# Reshaping a nanobody against dihydroneopterin aldolase

The target is 7,8-dihydroneopterin aldolase from Sporocytophaga, an enzyme of folate biosynthesis. The site is mostly helical, with an adjoining loop, and mixes hydrophobic, polar and charged side chains.

Target sequence: MKEDIEVALEGLEFFAYHGLYEEETKTGNRFIVDVKVNYPKINYLSDDISEVVDYVKLFQIVKLEMEVPSKLLEVVAQKIVDAIFNLYPNITSAEATVSKMNPPLGSLCKKSKVTIRRIND

Starting nanobody: QVQLQESGGGLVQAGSSLRLACAATGSTFRILAMGWYRQAPGKQRGMVAIIFSDGGTVYADSVKGRFTISRDNAKNTVYLQMNSLKPEDTATYYCHALVQVLRGGSYPSDVYWGQGTQVTVSS

This is the structural model for those sequences.
């Protein structure tokens, strides 16, 4: 019998300067980031943080990557996923969703979002 | 307030080594993570390496095996040993730190940046 562990951070809020248009990079926008990691449960857990993916580290990665503006949300999400796999190379998958609130589309839109999911096959 | 001071940049030939240092100073603070980002002309600023308070590290694929990040907790200083430098490593290197600053009964966490140090690698 195989078990899988999923750890997630949902609804991380940031004010950041990602965007394709120069005005967006000057005035900024509100963003929401969600992160999800799946990994195999290989052994019976012994209540040791070293046996699990630490969601505090996931938060710290997101916080750091959101500090550096990118034009495309796909690039932000990619950088987050890259860093997670770099820290935890043996996980099954990592997923990052970056949502821009009230994007400047010329019509009312609550959010635009991009999700990148990487699977370790 | 936290201030970050980089040192160790310069002009070197391909194949050479450099060691960057970044010291954090200021009011009472606790460092959660430190590291290096770089920005080449015409490119976006990108991660080079991060070291967490527990010693965990993250490296960009382009520098794995050539660069080593380390820290001296007593000095609140992070080092980046850069070996086998290539012309594509030419960039301004920015130190950054994710810290908690102890203020007024709360412990906000924030990211601080250095002013950057130039590394130029000629062929």
């Amino acid at each position: 019998m195989k078990e899988d562990i999923e750890v997630a951070l949902e609804g991380l809020e940031f004010f950041a300067y990602h965007g394709l248009y120069e005005e967006e990079t000057k005035t900024g926008n509100r963003f929401i980031v969600d992160v999800k990691v799946n990994y195999p449960k290989i052994n019976y857990l012994s209540d040791d943080i070293s046996e699990v993916v630490d969601y505090v580290k996931l938060f710290q990665i997101v916080k750091l990557e959101m500090e550096v503006p990118s034009k495309l949300l796909e690039v932000v999400a990619q950088k987050i996923v890259d860093a997670i796999f770099n820290l935890y190379p043996n996980i099954t998958s990592a997923e990052a969703t970056v949502s821009k609130m009230n994007p400047p589309l010329g019509s009312l839109c609550k959010k635009s979002k991009v999700t990148i999911r990487r699977i370790n096959d | 307030q936290v201030q970050l001071q980089e040192s160790g940049g310069g002009l070197v030939q391909a194949g050479s080594s450099l060691r960057l240092a970044c010291a954090a100073t200021g009011s009472t603070f606790r460092i959660l993570a430190m590291g290096w980002y770089r920005q080449a002309p015409g490119k976006q600023r990108g991660m080079v390496a991060i070291i967490f308070s527990d010693g965990g590290t993250v490296y960009a694929d382009s520098v794995k095996g050539r660069f080593t990040i380390s820290r001296d907790n007593a000095k609140n200083t992070v080092y980046l040993q850069m070996n086998s430098l290539k012309p594509e490593d030419t960039a301004t290197y920015y130190c950054h730190a994710l810290v908690q600053v102890l203020r007024g009964g709360s412990y906000p966490s924030d990211v601080y940046w250095g002013q950057g140090t130039q590394v130029t690698v000629s062929s």

Numbering is sequential along each chain, with no antibody scheme. All structures are modelled, and all binding outcomes are computed from them rather than measured. Each variant mutates the binder and is compared with the reference, the best design so far.

## 1. L32S, D54L and S109R

Q: How do L32S, D54L and S109R rate as a modification?

A: Very harmful, by prediction. In the reference, binder D54 in CDR2 forms a salt bridge with target K57, while binder L32 and S109 only graze the target. The variant has no reliable pose. Leucine cannot pair with lysine's charge, a plausible cause, though no mutation is isolated.

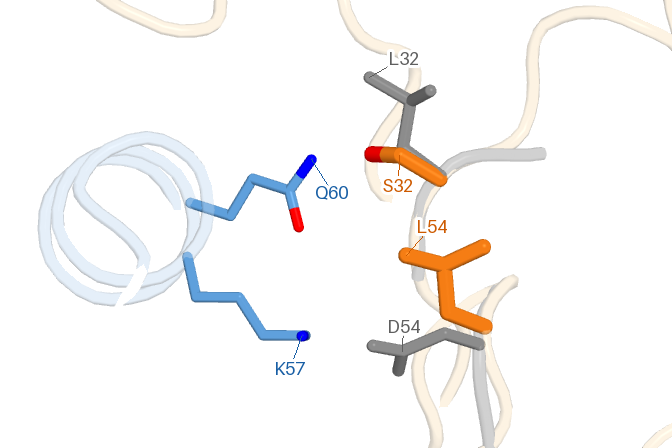
D54L and L32S laid onto the reference pose near target K57 and Q60, with old side chains gray, new ones orange and target residues blue. The close-ups each come from a single predicted structure, whose polar contacts are dashed; only those that persist from model to model count as bonds in the text.

## 2. L98K

Q: Would L98K be a step backward?

A: Yes, predicted binding worsens sharply. Binder L98 in CDR3 rests against target Q60 and K63, and with lysine there the binder cannot be placed confidently. A positive charge beside target K63 probably brings repulsion.

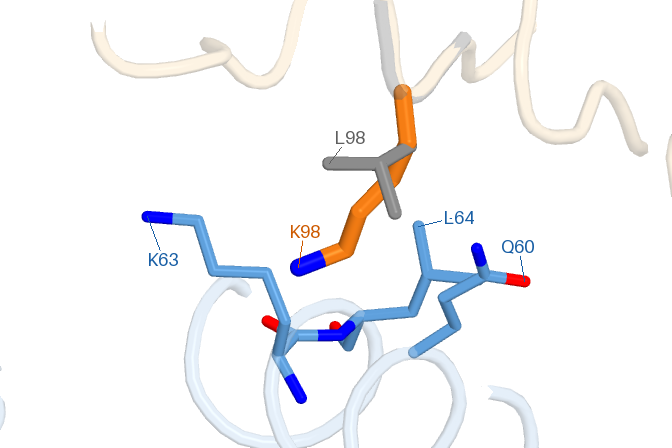
L98K laid onto the reference pose near target Q60, K63 and L64.

## 3. F52G and V111P

Q: Does the F52G, V111P variant gain or lose predicted affinity?

A: It is predicted to lose a great deal. Binder F52 in CDR2 lies against target K57, Q60, I61 and L87, and binder V111 in CDR3 against target K63, L64 and E67. No convincing pose remains. Glycine removes the ring and proline restricts the backbone, so either could be responsible.

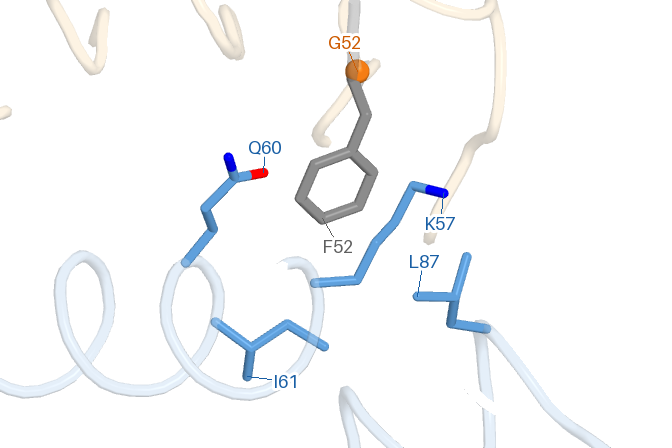
F52G laid onto the reference pose near target K57, Q60, I61 and L87.

## 4. L32I, F52P and D110N

Q: What's the verdict on L32I, F52P and D110N?

A: Unfavourable, with far weaker predicted binding. Binder L32 and D110 merely brush target Q60 and K63, respectively, whereas binder F52 is closely engaged. The variant's placement is uncertain, and losing the ring is the likeliest, though unproven, cause.

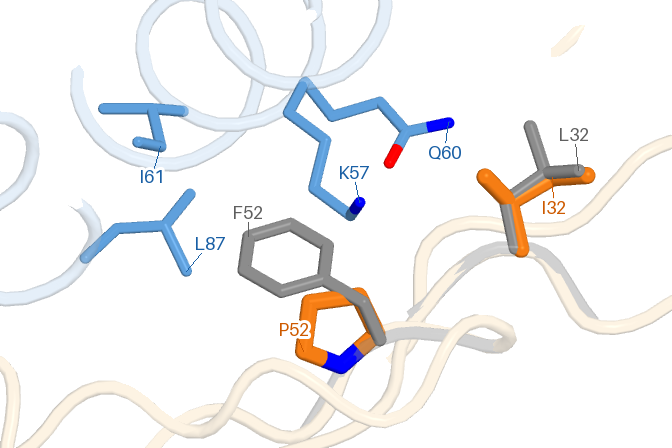
F52P and L32I laid onto the reference pose near target K57, Q60, I61 and L87.

## 5. I50L, L98A and S109K

Q: How do I50L, L98A and S109K rate?

A: Harmful, according to the prediction. Binder L50 keeps isoleucine's contact with target L64. Binder A98, however, loses target K63 and hardly reaches Q60, while binder K109 finds no stable partner. Binder F52 also loses target Q60. The small alanine may leave a gap, but its share is not isolated.

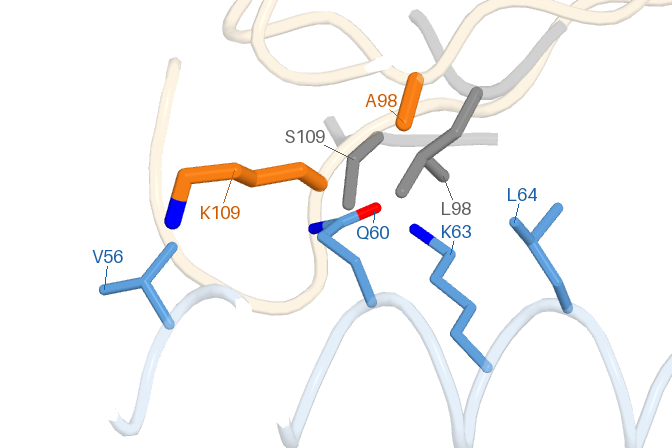
L98A and S109K near target V56, Q60, K63 and L64.

## 6. F52D

Q: Would F52D set this binder back?

A: Yes, computed binding is much worse. The ring's packing gives way to no dependable pose, and here one mutation is responsible. Aspartate might seem a partner for target K57, but a short, charged side chain probably suits the hydrophobic target I61 and L87 poorly.

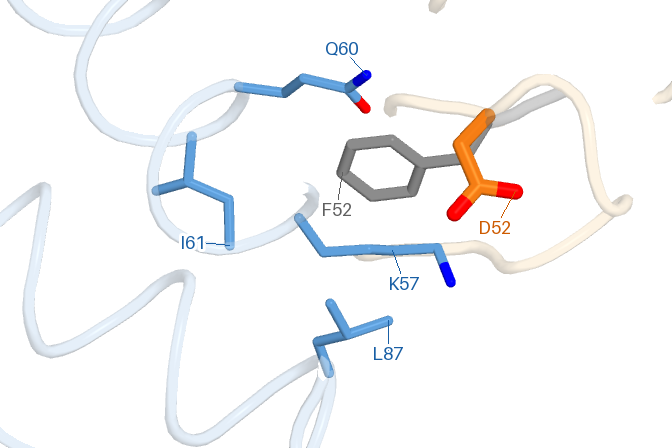
F52D laid onto the reference pose near target K57, Q60, I61 and L87.

## 7. L32Y and D54M

Q: Do L32Y and D54M raise or lower predicted affinity?

A: Predicted affinity falls steeply. Methionine cannot keep binder D54's salt bridge to target K57, and tyrosine adds bulk where binder L32 skims target Q60. No trustworthy pose emerges. This echoes variant 1, although both variants also change position 32.

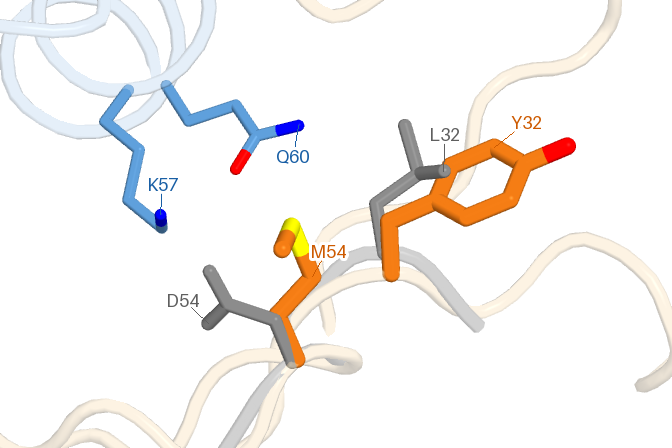
D54M and L32Y laid onto the reference pose near target K57 and Q60.

## 8. A33S

Q: What's the verdict on A33S?

A: Favourable: predicted binding improves. Binder A33 in CDR1 has no consistent contact, whereas serine hydrogen-bonds to target Q60. A small hydroxyl seems to suit that amide without crowding it. Binder S109 also gains packing against target F59 and a backbone hydrogen bond to target K63. A33S is carried into the reference.

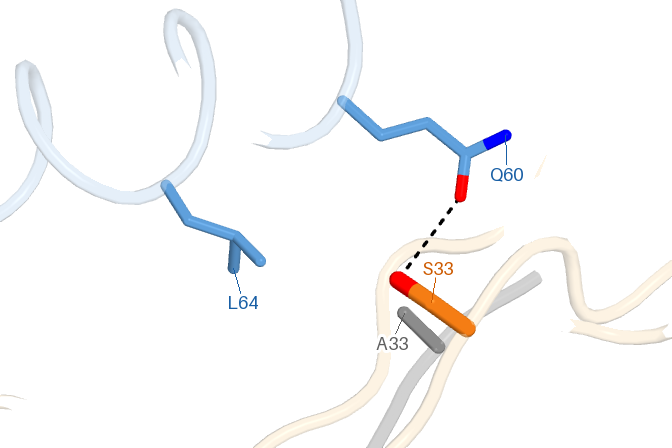
A33S near target Q60 and L64.

## 9. F52L and S109G

Q: How do F52L and S109G rate as a modification?

A: Very harmful, by prediction. Binder L52 still meets target K57, Q60 and L87 but misses I61. Binder G109 loses serine's packing on target F59 and the backbone bond to target K63. Binder P108 picks up target F59, while binder Y37 loses its hydrogen bond to target E65. Leucine may fill the ring's space incompletely, and glycine may loosen CDR3.

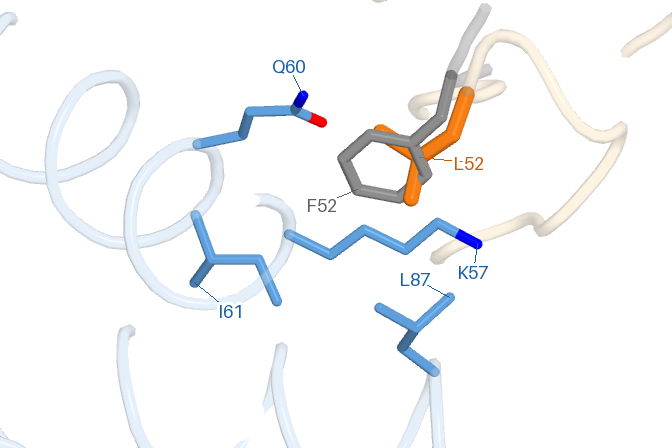
F52L near target K57, Q60, I61 and L87.

## 10. F52N and Y59Q

Q: Would F52N with Y59Q be a step backward?

A: Yes, a large one in predicted binding. The variant has no well-defined pose. Binder Y59 bonds to target N86 through backbone, which glutamine could in principle preserve, so suspicion falls more on swapping binder F52's ring for a small polar amide.

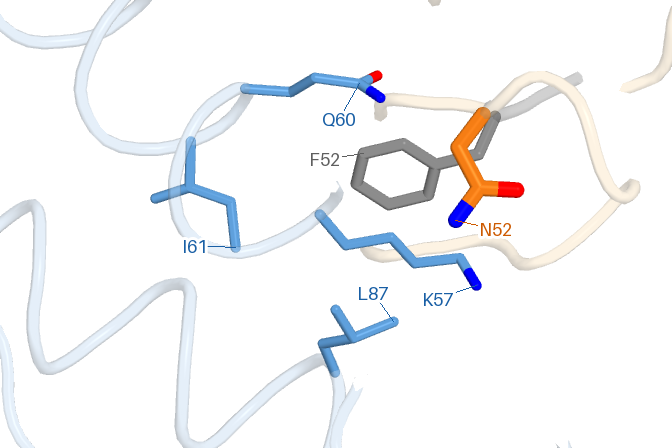
F52N laid onto the reference pose near target K57, Q60, I61 and L87.

## 11. G56S and L98I

Q: Does the G56S, L98I variant gain or lose predicted affinity?

A: It is predicted to gain. Binder S56 in CDR2 hydrogen-bonds to target K57, where glycine has no lasting contact. Binder I98, still hydrophobic but differently branched, keeps target Q60 and K63 and adds L64. In the binder's framework, M47 now touches target A83 and W113 hydrogen-bonds to target E67, though binder S109 leaves target F59. Either mutation may drive the gain, and both join the reference.

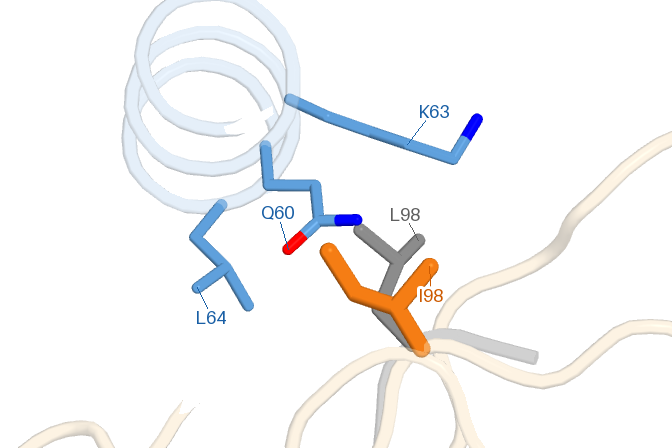
L98I near target Q60, K63 and L64.

## 12. V58F

Q: What's the verdict on V58F?

A: Unfavourable, with weaker predicted binding. Binder V58 in CDR2 sits against target N86 and L87, and phenylalanine adds target A83. Binder M47 gains target I61, L64 and E65, but binder Y37 loses its hydrogen bond to target E65. The bulky ring may shift the interface at a cost that outweighs the extra packing.

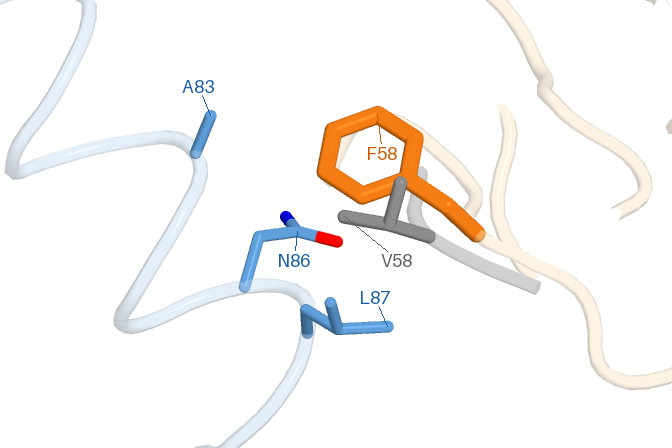
V58F near target A83, N86 and L87.

## 13. P108V

Q: How does P108V rate?

A: Neutral, with predicted binding about the same. Neither proline nor valine at this CDR3 position contacts the target steadily. Binder S33's hydrogen bond to target Q60, not steady in the current reference, reappears without a clear benefit. The reference keeps P108.

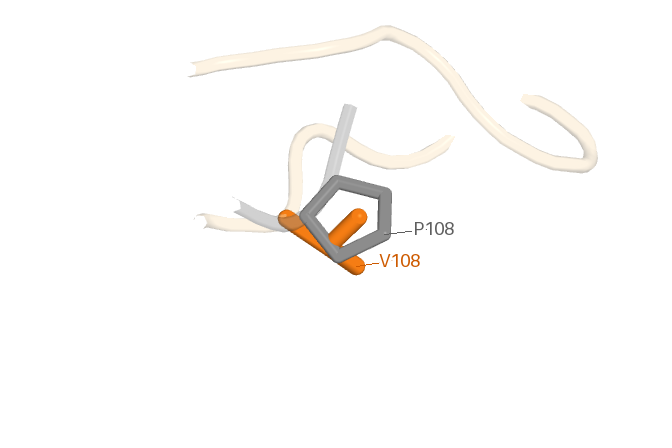
P108V, with no target residue close enough to be drawn.

## 14. F52Q

Q: Would F52Q set this binder back?

A: Yes, predicted binding worsens greatly. Phenylalanine packs against the target's helices, while the glutamine variant cannot be placed reliably. Even an uncharged polar side chain appears unable to replace that broad, flat hydrophobic surface.

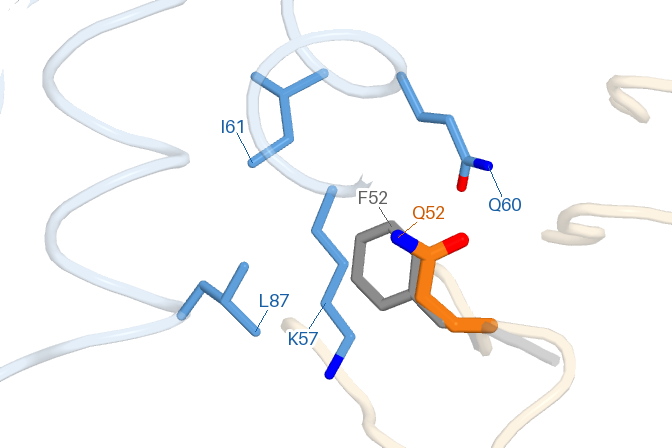
F52Q laid onto the reference pose near target K57, Q60, I61 and L87.

## 15. H96F, L102P and V111I

Q: Do H96F, L102P and V111I raise or lower predicted affinity?

A: Predicted affinity rises. These CDR3 positions keep their partners: binder F96 meets target L64, binder I111 meets target K63, L64 and E67, and position 102 still has none. Binder S33 regains its bond to target Q60. More hydrophobic bulk around target L64 may help, though no mutation is isolated. All three join the reference.

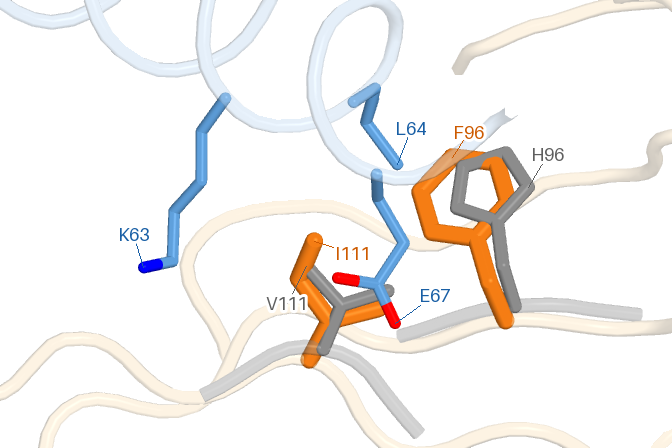
V111I and H96F near target K63, L64 and E67.

## 16. S33A, F96H and P102L

Q: What's the verdict on the reversions S33A, F96H and P102L?

A: Unfavourable: predicted binding weakens. Binder A33 loses the hydrogen bond and only grazes target Q60. Binder H96 still touches target L64, and binder L102 has no steady partner. The missing hydroxyl fits variant 8, but the other reversions may contribute.

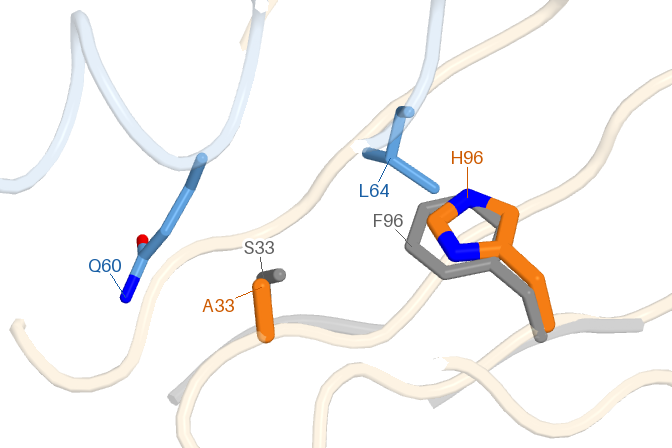
F96H and S33A near target Q60 and L64.

## What this target wants

The best design is variant 15, carrying A33S, G56S, H96F, L98I, L102P and V111I. Its predicted binding is far better than the starting design's, and its interface is modelled with confidence.

Final sequence: QVQLQESGGGLVQAGSSLRLACAATGSTFRILSMGWYRQAPGKQRGMVAIIFSDGSTVYADSVKGRFTISRDNAKNTVYLQMNSLKPEDTATYYCFAIVQVPRGGSYPSDIYWGQGTQVTVSS

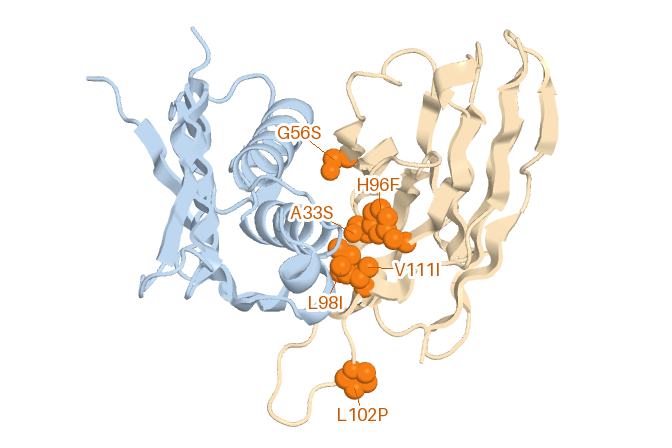
The final complex, target pale blue and binder pale orange, with side chains that differ from the start as orange spheres.

The predictions favour hydrophobic packing along the helices. Binder F52 covers target K57, Q60 and L87, and every variant replacing it fares far worse. Binder I50, F96, I98 and I111 gather around target L64, while framework Y37, R45 and W113 lie against target V68.

They also favour polar partners around that core: binder S33 for target Q60, the only gain traced to a single mutation, and probably binder D54 and S56 for target K57. Hydrogen bonds from binder Y37 and W113 to target E65 and E67, respectively, look worth keeping.

The predictions argue against small or polar residues at binder position 52, lysine at 98 and phenylalanine at 58. Less certainly, since other mutations accompany them, they also disfavour leucine at 52, alanine at 98 and losing the acid at 54.